The target is a bacterial SAM-dependent methyltransferase.

Target sequence: MLDPGCGDGTLTSEIGGREAEVLGVDSSAELLEAARARGVPTQRMDGQALTFEAEFDAVFTNAALHWMRDHDAVVRGVSRALRPGGRFVGEFGGHGNVAAIVTALVAALGHQGLDGAARIPWVFPTPQEWRRRLEEQGFEVRLAVLIPRPTPLPTGMEGWLATFANPFVSGLAPPEREAVLAEAVRLLMLTLRAQDGSWTADYVRLRFAALLA

Starting binder: MSPRDRARADALRPVFLRKLRESPTAREAVVDAMLILDMFSFRRNLSPEMRAFADAAFDALNELLDRNPNPSPEEAQRVYDRVLADYRRRNR

A model of the two together, with the target as the first chain:
């Protein structure tokens, strides 16, 4: 779900979203429920398998696309779901997103003899790559930019890793898993921990707006 | 200018000003505003004049970021307000 200030469809309700048919693409039931409570029509679905035909004036997405490995399928499905003149707007992790964290995890796995790059679960395109995919499906790209979003981590890097690092350490026995994660934290103290002990995630968002001709 | 178009134009400005106050940088507020303007411009019942305003505001903010990727909040507000004032003048 696009979050231009609140992340749950406040934009649409503030500007009269009842005058347009809008599809939100997000796999999170909690985010979709919040958007519905604000009156934004949404459906929980796999963005890689959309089956709509010219039914929407806009498709919005927030923080979901980097989890989807087949961006060609996503863009094709969105193009088919939109009426002529429809919009595809959103944000997701772009090139450089969590680069320090990914690098530390890959390095820690490498010290265990494992190919950490093969374990990366996300796709983080550049604006140029994303623009090209959109253009191939008939979109005019109005905006495609990277926005660095360093974000404080109240529960620290260990909390972040507990939430998101499982794809990197899946299949490891507990001692090896603990060793990989501990080394990643140690490496990340060099880049993402301030002198006062506070941690920051090095997020980078790709924000885009495209018009289907 | 219709009362609905006037109300829409009047409602958009406070949203932008709030983003300028609340965003970590004015650049982020400007990008968010550009997304809002793009989303606003696709509404089926938008007058041609209001659509032209939304497009002009989007383009002016985009041009601002091209020449100054890290604008001040005051500069961003002035760019937006110039387009808005021109729209109000042309559509009294």
């Amino acid at each position: 779900m696009l979050d231009p200030g609140c992340g749950d469809g406040t934009l649409t309700s503030e500007i009269g979203g009842r005058e347009a048919e809008v599809l939100g693409v997000d796999s999170s039931a909690e985010l979709l429920e919040a958007a519905r409570a604000r009156g934004v029509p949404t459906q929980r679905m796999d963005g890689q398998a959309l089956t709509f035909e010219a039914e929407f004036d806009a498709v919005f997405t927030n923080a979901a696309l980097h989890w989807m490995r087949d961006h060609d399928a996503v863009v094709r499905g969105v193009s088919r779901a939109l009426r002529p003149g429809g919009r595809f707007v959103g944000e997701f992790g772009g090139h450089g997103n969590v680069a320090a964290i990914v690098t530390a995890l890959v390095a820690a796995l490498g010290h265990q003899g494992l190919d950490g790059a093969a374990r990366i679960p996300w796709v983080f395109p550049t604006p140029q790559e994303w623009r090209r995919r959109l253009e191939e499906q008939g979109f005019e790209v109005r905006l495609a930019v990277l926005i660095p979003r360093p974000t404080p981590l109240p529960t620290g890097m260990e909390g972040w890793l507990a939430t998101f690092a499982n794809p990197f350490v899946s299949g490891l026995a507990p001692p090896e898993r603990e060793a990989v994660l501990a080394e990643a934290v140690r490496l990340l103290m060099l880049t993402l921990r301030a002198q006062d002990g506070s941690w920051t995630a090095d997020y980078v968002r790709l924000r885009f707006a495209a018009l289907l001709a | 200018m219709s009362p609905r178009d006037r109300a829409r134009a009047d409602a958009l400005r406070p949203v932008f000003l709030r983003k300028l106050r609340e965003s970590p940088t004015a650049r982020e507020a400007v990008v968010d505003a550009m997304l809002i303007l793009d989303m606003f411009s696709f509404r089926r019942n938008l007058s041609p004049e209001m659509r032209a305003f939304a497009d002009a505001a989007f383009d002016a903010l985009n041009e601002l970021l091209d020449r100054n990727p890290n604008p001040s909040p005051e500069e961003a507000q002035r760019v937006y307000d110039r387009v808005l004032a021109d729209y109000r003048r042309r559509n009294r």

All structures and binding effects here are computed estimates that experiments would have to confirm.

Q: How does the binder variant Asp38→Val + Met39→Leu fare against the reference (the best design so far, initially the starting binder)?

A: It is predicted to fare worse. In binder helix 2, Asp38 forms salt bridges with target Arg87 and Arg142, while Met39 rests against target Phe60 and Val89. The variant has no reliable pose, so its contacts cannot assign blame.

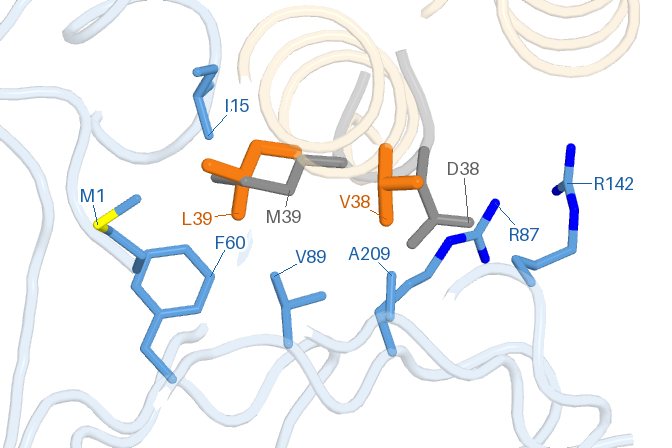
Asp38→Val + Met39→Leu near target Phe60, Arg87 and Arg142, with old side chains gray, new ones orange and target residues blue. Here and below, any dashes link polar atoms that lie close in one sampled model; the text follows the consensus of the predictions, so the two can differ.

Q: What does Asp38→Val alone do to complex formation?

A: Complex formation is predicted to be disfavoured, again without a trustworthy pose. Valine cannot pair with the target's arginines, which may matter in this background. The reference stays.

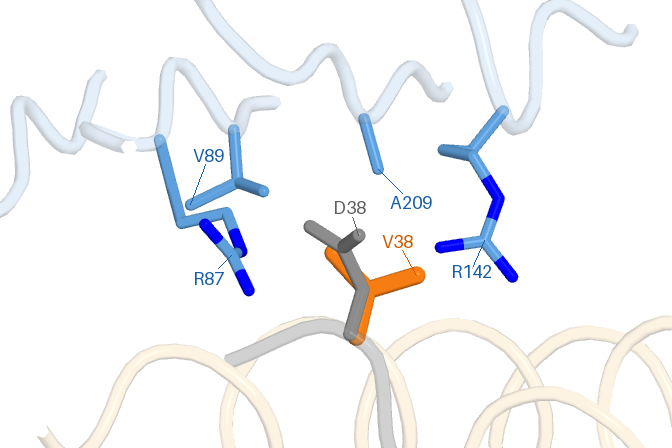
Asp38→Val beside target Arg87, Val89 and Arg142.

Q: Would Arg8→His + Phe40→Tyr improve on the reference?

A: No, the prediction is a lateral change, and it is not kept. Arg8, in helix 1, only grazes target Glu19, and Phe40, in helix 2, leans on target Ile15. Neither replacement makes steady contact, suggesting these interactions contribute little.

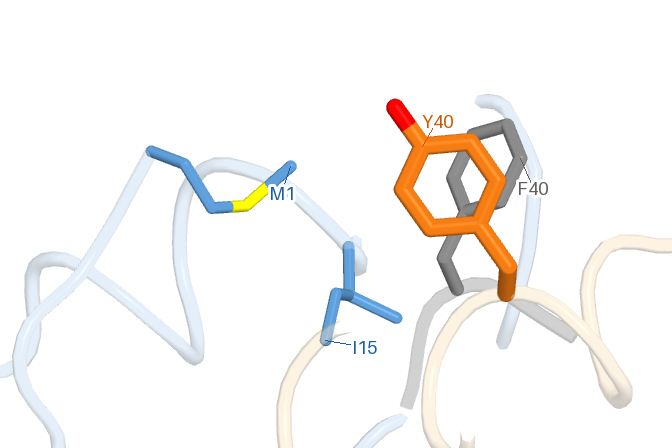
Phe40→Tyr near target Met1 and Ile15.

Q: Does Asp38→Tyr + Arg44→His loosen the binder's hold?

A: No, the predicted hold is about the same, so the reference stays. Tyr38 trades salt bridges for packing on target Val89 and hydrogen bonds to the backbone of target Ala210 and Leu211. Loop residue 44 swaps a salt bridge with target Asp57 for a hydrogen bond to the target's Glu19 backbone. Gains may offset losses.

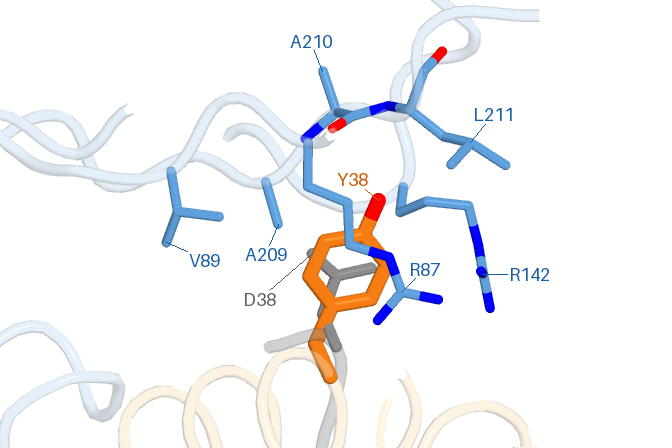
Asp38→Tyr among target Arg87, Ala210 and Leu211.

Q: How does Asp38→Val + Phe42→Ala fare?

A: It is predicted to fare far better and becomes the reference. Val38 retains the backbone hydrogen bond to target Arg87 and packs against target Val89 and Ala209. In the same helix, Phe42 lies against target Ala20, Ala58, Phe60 and Arg87, whereas Ala42 merely brushes this area. Since Val38 alone is a setback, shrinking residue 42 makes the difference here, perhaps by letting the helix settle. Ala42 is untested without Val38.

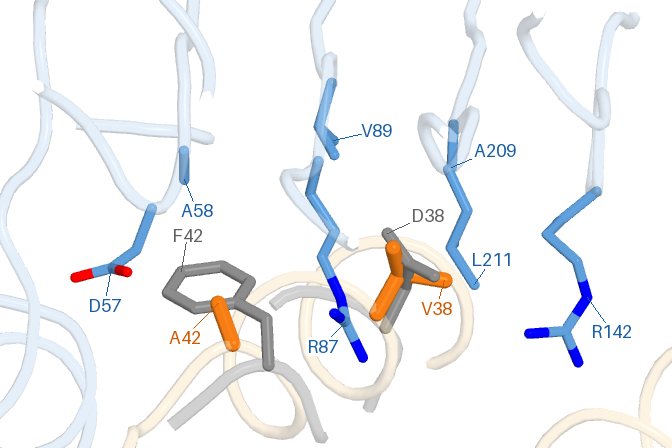
Asp38→Val + Phe42→Ala facing target Ala58, Arg87, Val89 and Ala209.

Q: What is the effect of Asp59→Leu on complex formation?

A: It is predicted to be strongly disfavoured, and the substitution is dropped. Asp59, in helix 3, forms a salt bridge with target Arg142, which leucine hardly reaches. With residue 38 now neutral, this charge partner is probably hard to spare.

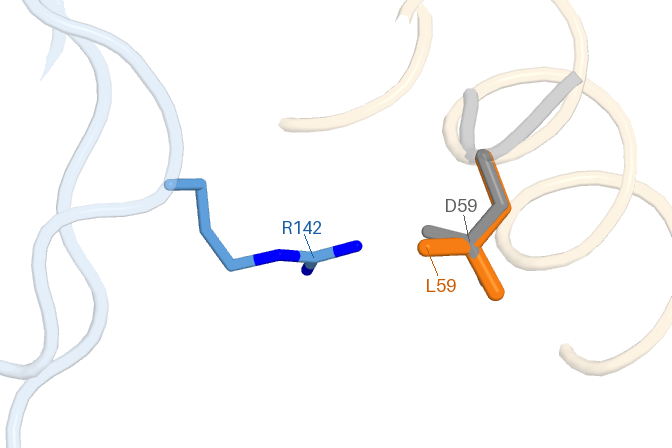
Asp59→Leu beside target Arg142.

Q: Would Leu35→Met be an improvement?

A: Yes, a predicted improvement, and it is carried forward. Both helix 2 side chains contact target Val89, Leu143 and Arg207, but methionine reaches target Gly90 instead of Ala209. Its flexible, unbranched chain plausibly fits these strands better.

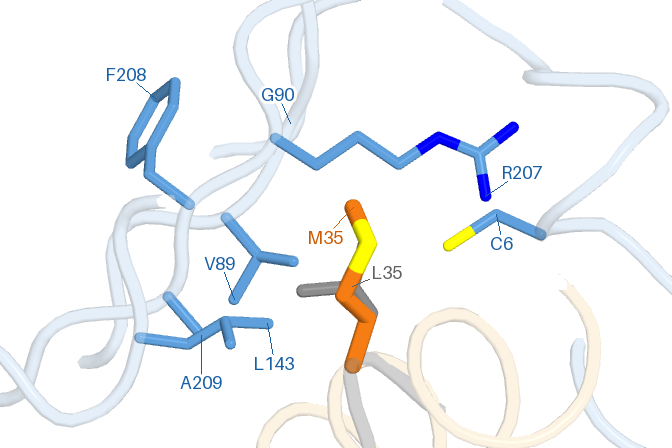
Leu35→Met against target Val89, Gly90, Leu143 and Arg207.

Q: Does Glu28→Ile + Phe40→Met weaken the hold?

A: Yes, the predicted hold is greatly reduced, and both are discarded. Ile28, in helix 2, still touches target Ile147 but lacks glutamate's salt bridge to target Arg149. Phe40 has no steady contact by now, and Met40 only skims target Ile15. The lost charge pair is the likelier cause, though it is not isolated.

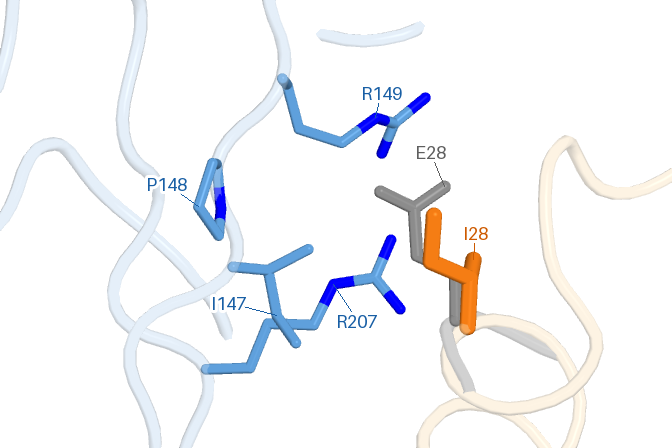
Glu28→Ile near target Ile147 and Arg149.

Q: How does Val38→Ala + Ser41→Thr compare with the reference?

A: It is predicted to fare worse and is set aside. Ala38 keeps its backbone hydrogen bond but loses valine's packing on target Arg87, Val89 and Ala209. Thr41, also in helix 2, preserves only part of serine's hydrogen bonding to target Arg87. Alanine may be too small, although this step cannot separate the two.

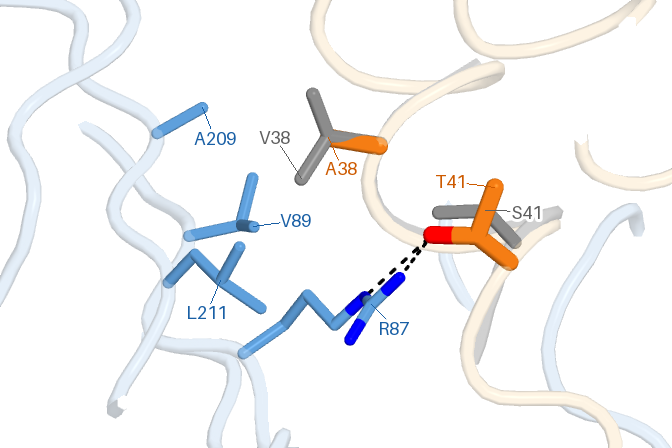
Val38→Ala + Ser41→Thr by target Arg87, Val89 and Ala209.

Q: How does Met35→Phe affect complex formation?

A: Formation is predicted to be strongly disfavoured, so Met35 stays. The ring gains target Phe60 but loses target Leu143, while binder Val31 and Met34 lose contact with target Val145 and Leu143, respectively. Rigid bulk may be levering the helix away.

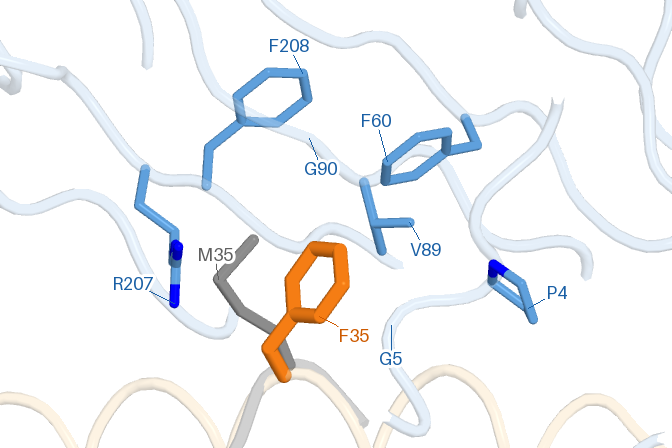
Met35→Phe among target Phe60, Val89 and Gly90.

Q: Would swapping in Ile36→Leu + Phe58→Trp help?

A: No, a large setback is predicted, and neither is kept. Ile36, in helix 2, packs against target Leu11, whereas leucine just grazes target Gly5. Residue 58, in helix 3, meets target Arg142 with either ring. Losing the hydrophobic contact could explain this, but tryptophan's bulk is not ruled out.

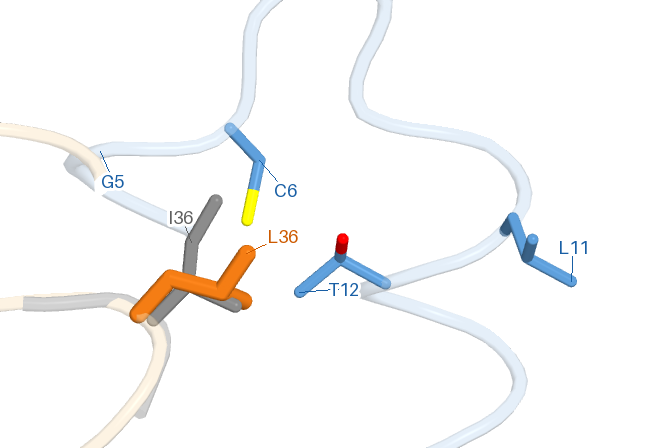
Ile36→Leu near target Gly5 and Leu11.

Q: Does Ala42→Gly + Asn45→Tyr reduce the hold?

A: No, the predicted hold is essentially unaffected, and the reference stands. Gly42 largely gives up alanine's contact with target Asp57, and loop residue 45 loses its hydrogen bond to target Glu19. Both seem dispensable, though new contacts, including a salt bridge from binder Arg4 to that glutamate, may compensate.

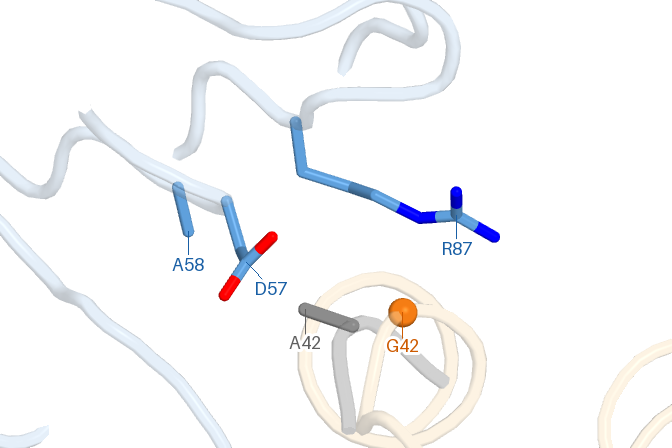
Ala42→Gly near target Asp57 and Arg87.

Q: How does Met35→Leu + Phe40→Trp fare?

A: It is predicted to fare worse and is not adopted. Leu35 trades target Gly90 for Phe208 and Ala209, while Trp40 makes only glancing contact with target Leu11 and Ile15. The earlier preference for methionine suggests that the reversion is at least partly responsible.

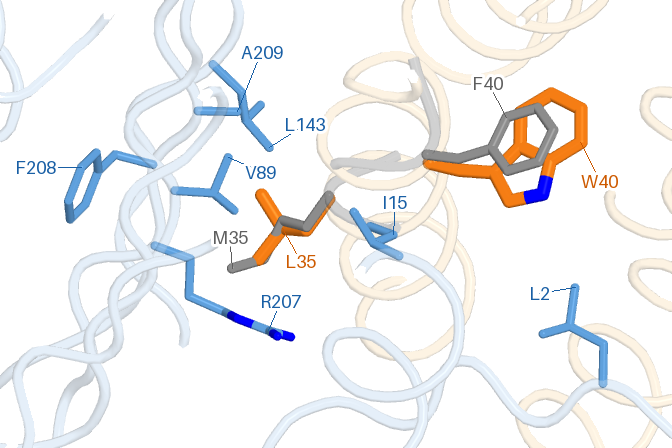
Met35→Leu + Phe40→Trp near target Ile15, Val89 and Ala209.

Q: What does Ala42→Thr do to complex formation?

A: Formation is predicted to be disfavoured, so Ala42 remains. Threonine presses on target Arg87 rather than Asp57, and binder Ser41 loses its backbone hydrogen bond to that arginine. Like phenylalanine, it may crowd a spot that accommodates alanine or glycine.

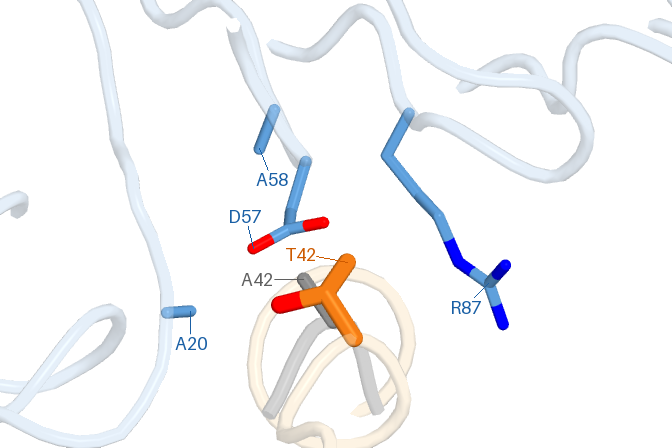
Ala42→Thr between target Asp57 and Arg87.

Q: Would Ser41→Thr + Asn62→Lys improve the design?

A: Yes, an improvement is predicted, and both are kept. Thr41 preserves serine's hydrogen bonding to target Arg87. In helix 3, Asn62 has no steady partner and Lys62 scarcely touches target Arg142. These contacts do not explain the gain, and neither substitution can claim it alone. Thr41's presence here does point to Ala38 as the earlier liability.

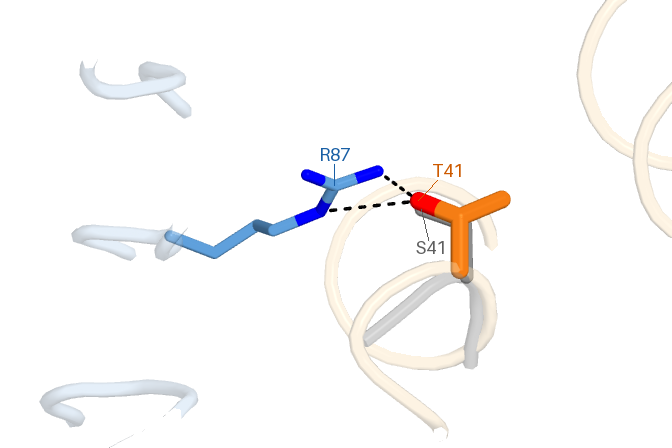
Ser41→Thr beside target Arg87.

This last reference is the best design overall. It carries Leu35→Met + Asp38→Val + Ser41→Thr + Phe42→Ala + Asn62→Lys and is predicted to bind far better than the start, with a confidently modelled interface.

Final binder: MSPRDRARADALRPVFLRKLRESPTAREAVVDAMMILVMFTARRNLSPEMRAFADAAFDALKELLDRNPNPSPEEAQRVYDRVLADYRRRNR

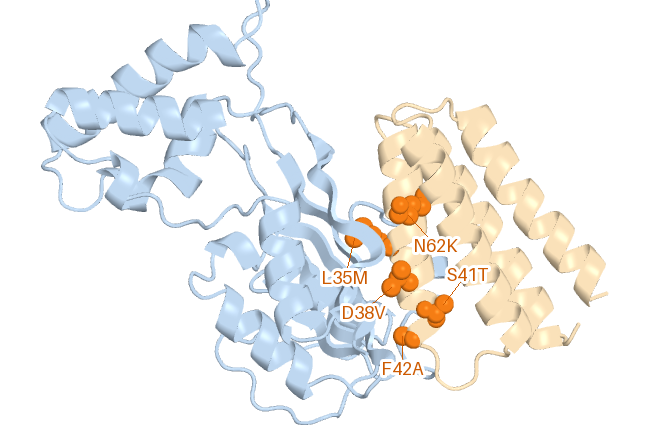
The final complex, with the target pale blue, the binder pale orange and side chains that differ from the start as orange spheres.

The predictions favour a binder that lays helix 2 across the target's strands with closely fitted side chains: flexible methionine at 35, valine at 38 paired with a tiny residue at 42, and a hydroxyl at 41 for target Arg87. Val31, Ile36 and Met39 supply further hydrophobic packing. Around this core, acidic Glu28, Asp32 and Asp59 pair with target Arg149, Arg207 and Arg142, respectively, with the clearest evidence for Asp59. The predictions argue against phenylalanine at 35, anything larger than alanine at 42 alongside Val38, and loss of the charge at 59. Less certainly, because they come from paired substitutions, they also discourage isoleucine at 28, leucine at 36 and alanine at 38.